Designing a minibinder against a hemerythrin

The target is a hemerythrin from Burkholderiales, possibly one domain of the protein: MDNIYEALRESHDLQRKLCRQLVRIKPEDPRAQEIYRELRIELAAHAAAEERFLYAPILLDDLGLKPSRHALSEHHEIDECVEALGEARDNPKAWPELAKKLSHEVHHHLKEEETKFFQLSGKILSELQKSSLAGKYRRDLKRMRGVVA

The starting design is a 67-residue minibinder: MPEELEELRYLLERYRQSARVDDEDVREAARAYQAAWDELADDERGRRELRREFLELIDFFAERLER

Predicted structure:
């Protein structure tokens, strides 16, 4: 049976892969901008679907306020890192450090989410919710990839 | 400015004037966030601004509810 955590991990794994590629590639390689674009799209689409179909339901529970606030704050920080890296497009001296910073923020967020937030949400969400939210998240992720591209 | 963001800003102003906030206020805000999100789904810039405004409201709730 599909569940929200399996669906989220699929996007998380792609984000990690793109982050590794982004940090490894030389800024002057024309593929660097293609990798950045793919990562930007996946980060934005994932955050949108996750906020809608995981964080918002968790906020409705008395115990979900602070964990959801923290997770949203980390999404905001990642957005800022994505923006800063995009602004460094023509600055190969700044690009590597900004790419490493973005990768660090993504890895930190995903690790904390998979080890702490998923555990908390598992205490809040029913088994039916875990299943139904997976479908909603997957559909919205696919739609949002098109929206943000 | 999207009408949905104005709704959240109105809620923030109302809660700032309140001596107390309870769990129903959080549920009201979460529902407003979801509704605004649904109306801004194709507006990435509006969605990011919605998140920023919502974070301010959540910070306010967290302090008042001591959670």
């Amino acid at each position: 049976m599909d569940n929200i955590y399996e669906a989220l991990r699929e996007s998380h794994d792609l984000q990690r892969k793109l982050c590794r590629q982004l940090v490894r590639i030389k800024p002057e390689d024309p593929r660097a901008q293609e990798i950045y674009r793919e990562l930007r799209i996946e980060l934005a689409a994932h955050a949108a679907a996750e906020e809608r179909f995981l964080y918002a339901p968790i906020l409705l529970d008395d115990l979900g306020l602070k964990p959801s606030r923290h997770a949203l704050s980390e999404h905001h920080e990642i957005d800022e890192c994505v923006e800063a890296l995009g602004e460094a497009r023509d600055n190969p001296k700044a690009w590597p450090e900004l790419a490493k910073k973005l990768s660090h923020e993504v890895h930190h967020h995903l690790k904390e989410e998979e080890t702490k937030f998923f555990q908390l949400s598992g205490k809040i969400l029913s088994e039916l919710q875990k299943s139904s939210l997976a479908g909603k998240y997957r559909r919205d992720l696919k739609r949002m990839r098109g929206v943000v591209a | 400015m999207p009408e949905e963001l104005e709704e959240l800003r109105y809620l923030l102003e109302r809660y700032r004037q309140s001596a107390r906030v309870d769990d129903e206020d959080v549920r009201e805000a979460a529902r407003a966030y979801q509704a605004a999100w649904d109306e801004l789904a194709d507006d990435e810039r509006g969605r990011r601004e919605l998140r920023r405004e919502f974070l301010e409201l959540i910070d306010f709730f967290a302090e008042r509810l001591e959670r």

The site is mostly helical. On the target, nonpolar residues such as Leu59, Leu60, Leu65 and Leu72 lie among charged ones, including Glu51, Arg52, Asp62, Arg69 and Asp79, and the site extends to the C-terminal stretch from Arg143 to Ala149. The binder meets it mainly with its second and third helices and the loop between them.

Every structure and outcome here is computed, and nothing has been measured. Each trial mutates the current lead, the best design so far, and is compared with it.

1. Problem: What happens on changing glutamate 66 to leucine in the binder's third helix? Solution: The design ranks worse, and the starting design remains the current lead. Glu66 only grazes the target's Lys66, and the variant cannot be placed confidently on the target. So faint an original contact does little to explain the drop.

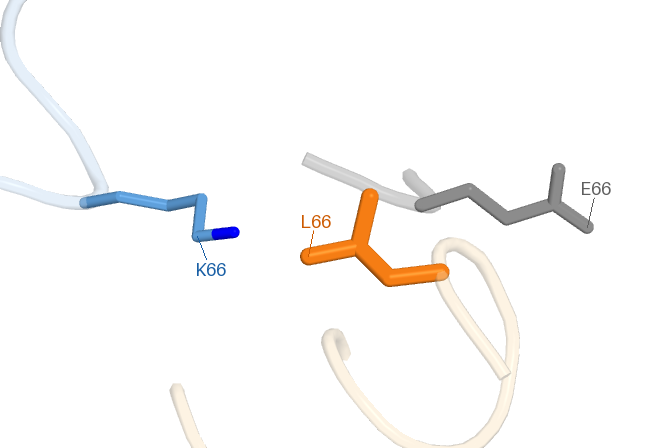
Glutamate 66 to leucine beside the target's Lys66, with the old side chain gray, the new one orange and target residues blue, as in all close-ups. In every panel, a dashed line is a polar contact in that particular model; the description keeps to bonds found in a majority of the models.

2. Problem: What about reversing a charge in the binder's loop, aspartate 42 to arginine? Solution: Computed binding goes up sharply, and this becomes the current lead. Asp42 forms a salt bridge with the target's Arg143, whereas Arg42 hydrogen-bonds to the backbone of Gly146 and Val147 and rests against Val147. Arginine's reach and hydrogen-bond donors plausibly suit the exposed carbonyls at a helix end. Elsewhere, the binder's Glu44 gains a salt bridge with Arg40 and its Val26 meets Leu60, while Gln34 and Trp37 give up some packing.

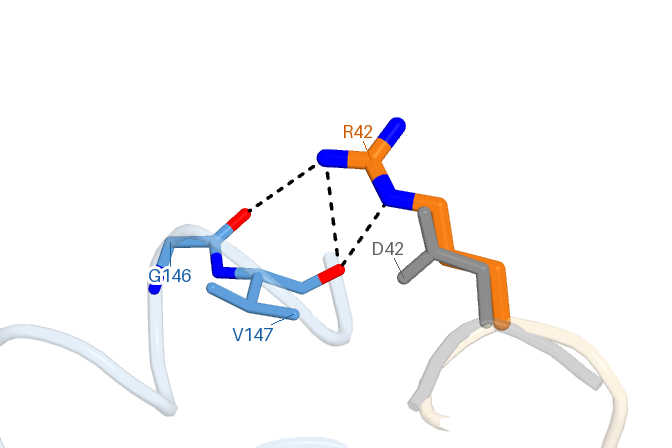
Aspartate 42 to arginine near the target's Gly146 and Val147, with the old binder laid onto the new pose.

3. Problem: How does the third helix respond to changing leucine 55 to aspartate? Solution: The predicted effect is strongly negative. Leu55 lies against the target's Arg69, Leu72, Ser73 and His76, and with aspartate no reliable pose emerges. A short, charged side chain probably cannot cover this surface and is costly to shield from water.

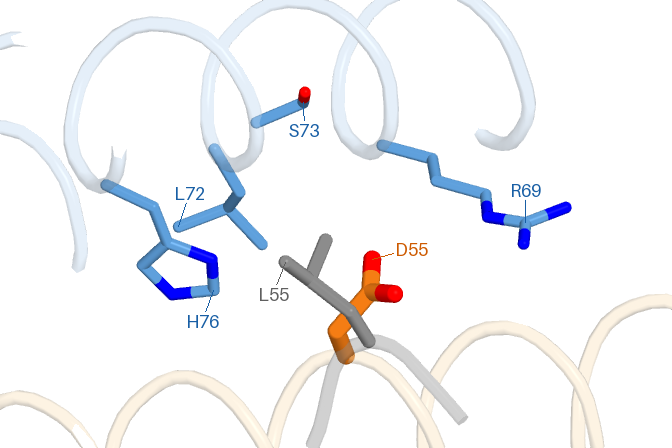
Leucine 55 to aspartate, with the target's Arg69, Leu72, Ser73 and His76.

4. Problem: What follows from changing its neighbor, phenylalanine 54 to valine? Solution: The variant ranks far worse. The ring of Phe54 contacts the target's Leu59 and Leu72, and the valine version has no dependable placement. Valine is also nonpolar, so the likely issue is that it is too small to reach both leucines.

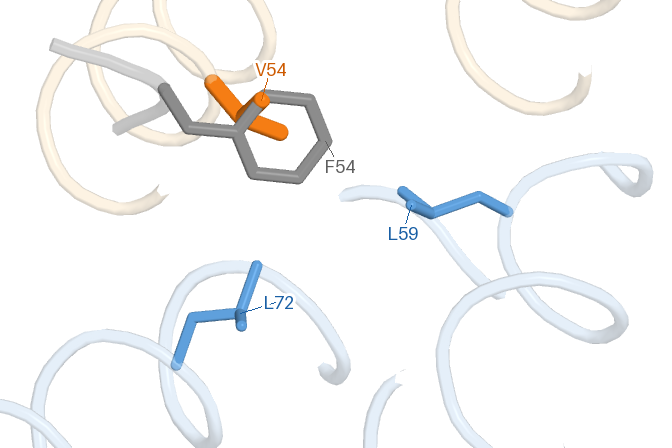
Phenylalanine 54 to valine, with the target's Leu59 and Leu72.

5. Problem: What does lengthening a second-helix side chain do, aspartate 38 to glutamate? Solution: The mutation is computed to be unfavorable and is dropped. Both acids form salt bridges with the target's Arg52 and Arg143. The binder's Trp37 gains contact with Met144, while its Tyr33 stops packing against Glu51, an exchange that does not clearly explain the result.

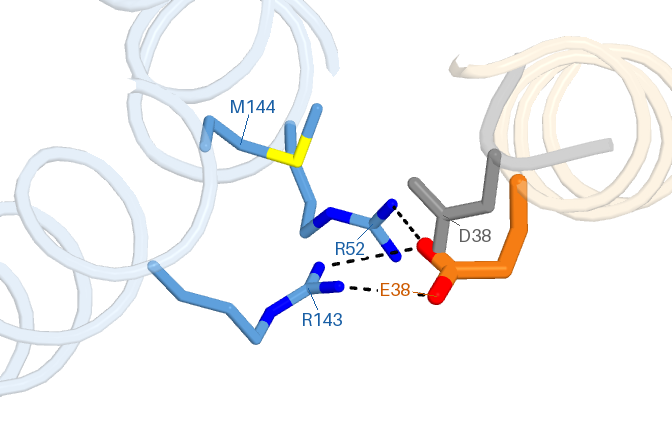
Aspartate 38 to glutamate, with the target's Arg52, Arg143 and Met144.

6. Problem: How do alanine 41 to tyrosine, arginine 48 to glutamine and phenylalanine 54 to valine fare together? Solution: Computed binding falls steeply, and the pose becomes uncertain. In the current lead, the loop residue Ala41 brushes the target's Met144, Val147 and Val148, while Arg48 lies along Asp79 and pairs with Glu83. Valine 54 is very damaging on its own, so little can be inferred about the other two mutations.

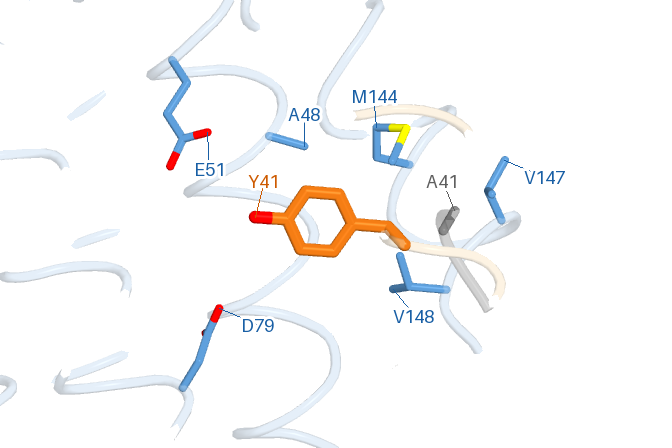
Alanine 41 to tyrosine near the target's Met144, Val147 and Val148, with the variant laid onto the earlier pose.

7. Problem: What comes of combining glutamine 34 to histidine, arginine 52 to glutamine and aspartate 59 to methionine? Solution: The set is computed to be highly unfavorable, with no trustworthy pose. Gln34 hydrogen-bonds to the backbone of the target's Arg52, the binder's own Arg52 scarcely reaches His76, and Asp59 pairs with Arg69. Methionine cannot keep that salt bridge, a plausible cost that this trial does not isolate.

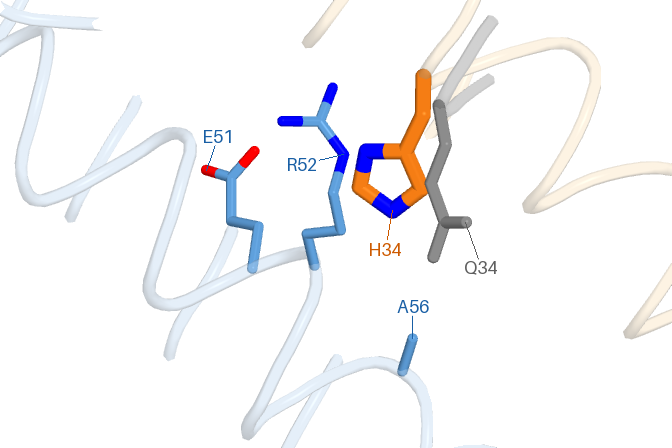
Glutamine 34 to histidine, with the target's Glu51, Arg52 and Ala56.

8. Problem: And aspartate 38 to glycine, arginine 48 to lysine and alanine 62 to leucine? Solution: This combination ranks much worse and cannot be positioned with confidence. Glycine removes the acid that pairs with the target's Arg52 and Arg143, and it tends to destabilize helices. Lysine keeps the charge that faces Glu83, and leucine enlarges a residue that just skims the target's Leu65. Glycine is a reasonable suspect, but the effects cannot be separated.

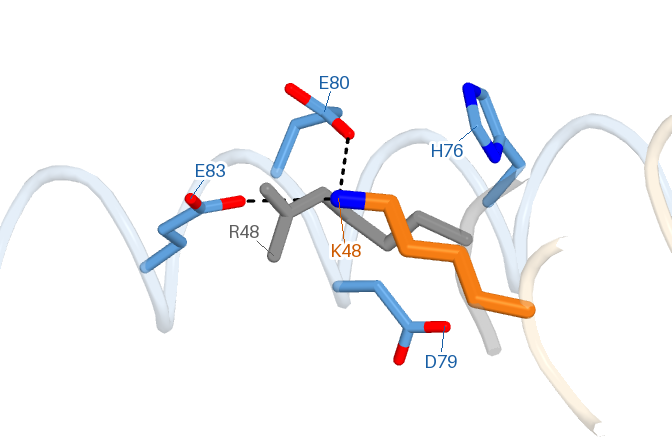
Arginine 48 to lysine, with the target's His76, Asp79, Glu80 and Glu83.

9. Problem: What is the effect of changing tyrosine 33 to asparagine in the second helix? Solution: Computed binding drops a long way. Tyr33 both hydrogen-bonds to the target's Glu51 and leans against it, whereas the asparagine variant finds no convincing pose. Asparagine can donate hydrogen bonds too, but probably lacks the reach and the broad surface of the ring.

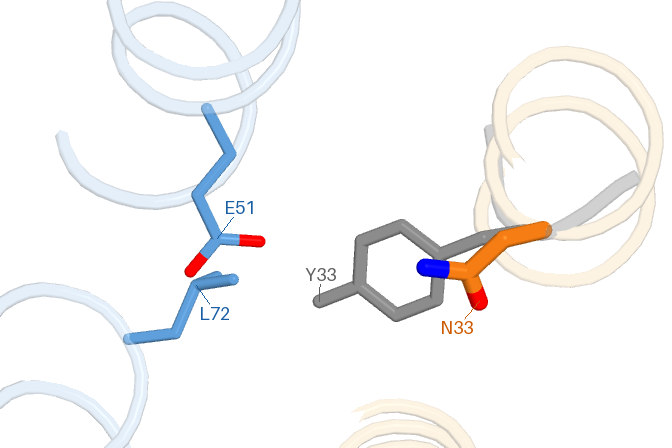
Tyrosine 33 to asparagine near the target's Glu51 and Leu72, with the variant laid onto the earlier pose.

10. Problem: How does the design take aspartate 23 to threonine, alanine 30 to threonine and arginine 51 to valine? Solution: The predicted effect is large and negative, and the placement is unreliable. Asp23 sits near the target's like-charged Asp62, and Ala30 hardly meets Leu59. Arg51 forms salt bridges with Glu51 and Asp79 and lies against His75 and His76. Losing that arginine seems the likeliest cause, though it is not tested alone.

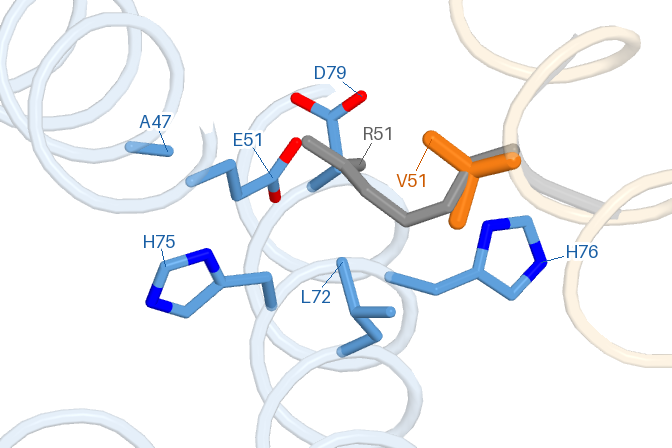
Arginine 51 to valine, with target residues including Glu51, His75, His76 and Asp79.

11. Problem: What results from tyrosine 33 to leucine, aspartate 38 to leucine and phenylalanine 54 to leucine? Solution: The design ranks far below the current lead, without a credible pose. Leucine can supply neither Tyr33's hydrogen bond to the target's Glu51 nor Asp38's salt bridges, and it replaces the ring that lies against Leu59 and Leu72. Any of these losses could contribute.

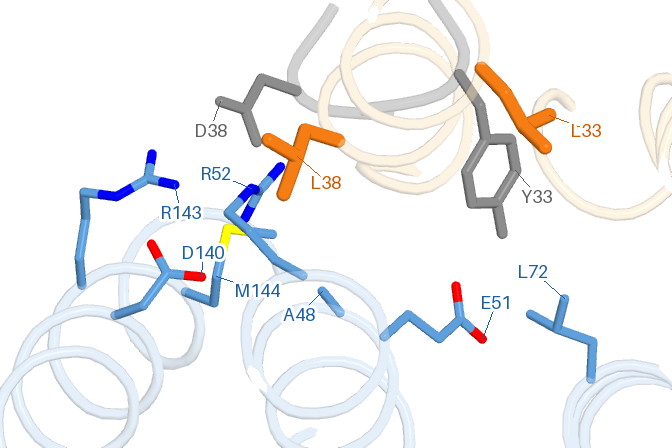
Aspartate 38 to leucine and tyrosine 33 to leucine near the target's Glu51, Arg52 and Arg143, with the variant laid onto the earlier pose.

12. Problem: What happens with arginine 27 to alanine, aspartate 38 to glutamate and alanine 62 to isoleucine? Solution: The trio is computed to be favorable, and all three enter the current lead. Ala27 still touches the target's Leu60, and Glu38 keeps the salt bridges with Arg52 and Arg143. Where alanine only skimmed the target's Leu65, Ile62 nestles against Leu65, Lys66 and Arg69. The binder's Trp37 also gains Met144 and Val148, and its Arg45 pairs with Glu83. The added packing may explain the gain, but no mutation can take sole credit, and glutamate 38 alone ranked worse.

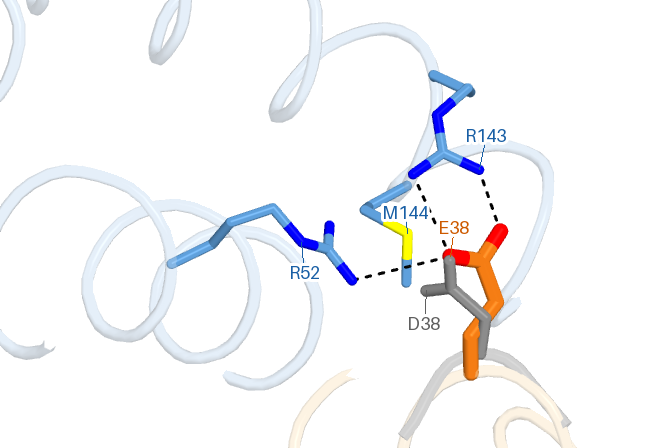
Aspartate 38 to glutamate, with the target's Arg52, Arg143 and Met144.

13. Problem: What about alanine 27 to arginine, phenylalanine 54 to proline and isoleucine 62 to valine? Solution: Computed binding goes down heavily, and no pose is well supported. Arginine restores the original residue beside the target's Leu60, and valine trims the side chain facing Leu65, Lys66 and Arg69. Proline is the main suspect, because it removes the ring from Leu59 and Leu72 and tends to break helices.

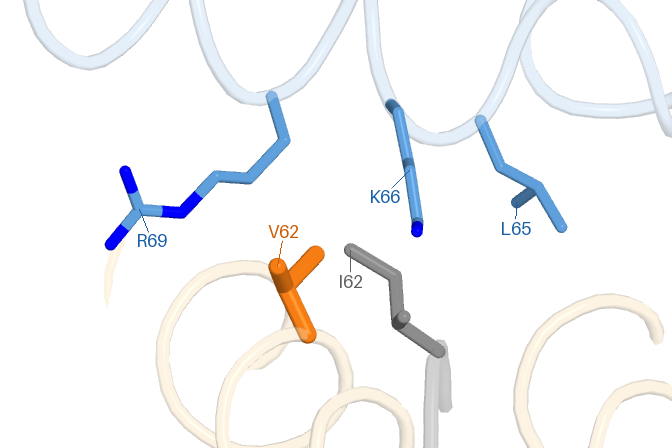
Isoleucine 62 to valine, with the target's Leu65, Lys66 and Arg69.

14. Problem: What does changing arginine 67 to lysine do at the binder's C-terminus? Solution: The ranking is essentially unchanged, and the current lead stays. Arg67 pairs with the target's Asp62, touches Leu65 and makes a backbone hydrogen bond with Lys66, while Lys67 holds no lasting contact. These interactions at a probably mobile chain end seem to contribute little.

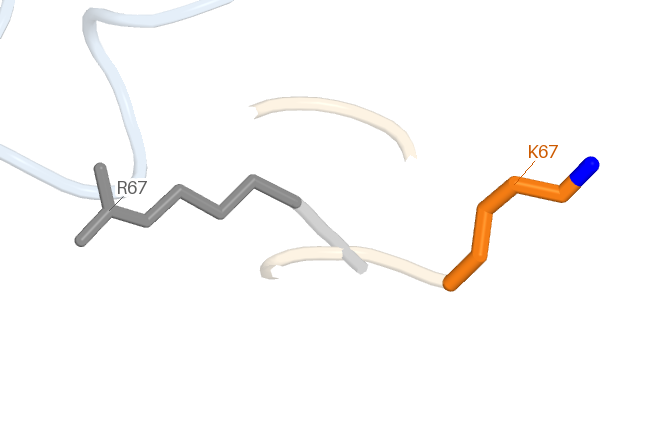
Arginine 67 to lysine, with the old binder laid onto the new pose and no target residue close enough to draw.

15. Problem: How do alanine 30 to valine, glutamate 38 to proline and arginine 48 to glutamine combine? Solution: The predicted effect is markedly negative. Val30 gains packing against the target's Ala56, Leu59 and Leu60, but Pro38 loses the salt bridges with Arg52 and Arg143, and Gln48 only grazes Asp79 and Glu83. The binder's Trp37 also shifts from Met144 and Val148 to Arg52. Lost charge pairs and a proline within a helix probably outweigh the new packing.

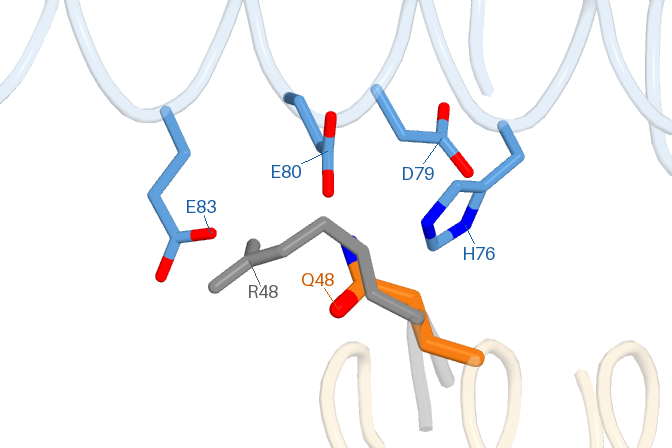
Arginine 48 to glutamine, with the target's His76, Asp79, Glu80 and Glu83.

16. Problem: What follows from changing alanine 41 to tryptophan in the loop? Solution: The variant ranks much worse. Ala41 lightly touches the target's Val147 and Val148, and Trp41 does settle against Val147. However, the binder's Ala27, Tyr33 and Gln34 lose their packing on Leu60, Glu51 and Arg52, respectively. Despite new contacts with Ala56 and Lys66, the bulky ring appears to nudge the second helix out of position.

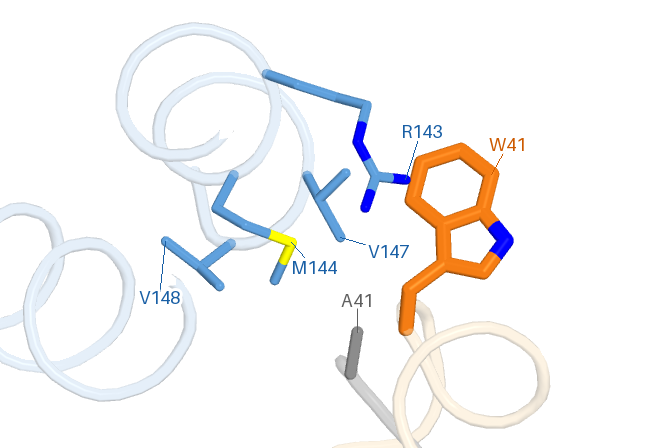
Alanine 41 to tryptophan, with the target's Arg143, Met144, Val147 and Val148.

17. Problem: What comes of aspartate 23 to glutamine, leucine 55 to isoleucine and glutamate 66 to leucine? Solution: Computed binding goes up, and all three are kept. Gln23 replaces a likely repulsion from the target's Asp62 with a hydrogen bond, and it touches Leu60. Ile55 preserves the contacts with Arg69, Leu72 and Ser73. Leu66 lies against the target's Asp62, Leu65 and Lys66, where glutamate had no steady partner. The credit cannot be divided, and since leucine 66 alone ranked worse in the starting design, its effect may depend on its neighbors.

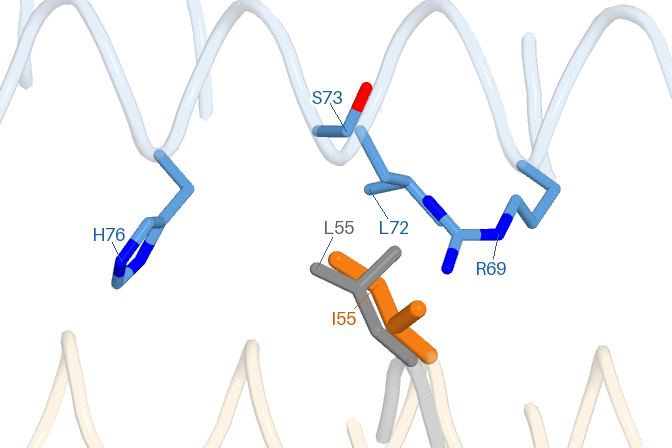
Leucine 55 to isoleucine, with the target's Arg69, Leu72, Ser73 and His76.

The design from trial 17 is the best overall: MPEELEELRYLLERYRQSARVDQEDVAEAARAYQAAWEELARDERGRRELRREFIELIDFFIERLLR

It carries Gln23, Ala27, Glu38, Arg42, Ile55, Ile62 and Leu66, ranks far better than the start, and has a confidently predicted interface.

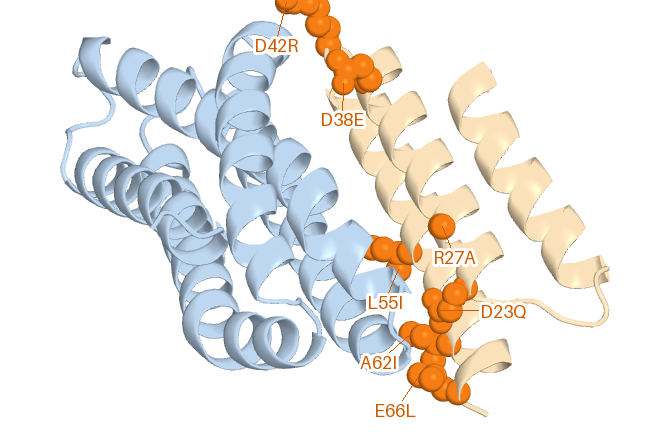
The final complex, with the target pale blue, the binder pale orange and the side chains that differ from the start as orange spheres.

What does this target want from a binder? The predictions favor a nonpolar face on the third helix, with phenylalanine at 54 against the target's Leu59 and Leu72, and leucine or isoleucine at 55. Ile58, Ile62 and Leu66 extend that face toward the target's Leu65 and Arg69. Single mutations also support tyrosine at 33, facing Glu51, and arginine at 42, which in the final design reaches the backbone of Ala149.

With evidence only from combined mutations, the predictions favor matching the surrounding charges: an acid at binder position 38 for the target's Arg52 and Arg143, aspartate at 59 for Arg69, arginine at 51 for Glu51 and Asp79, arginine at 48 for Glu83, and neutral glutamine at 23 beside Asp62. They argue against shrinking the rings at 33 and 54, putting aspartate at 55 or crowding position 41, and probably against proline or glycine within the contacting helices.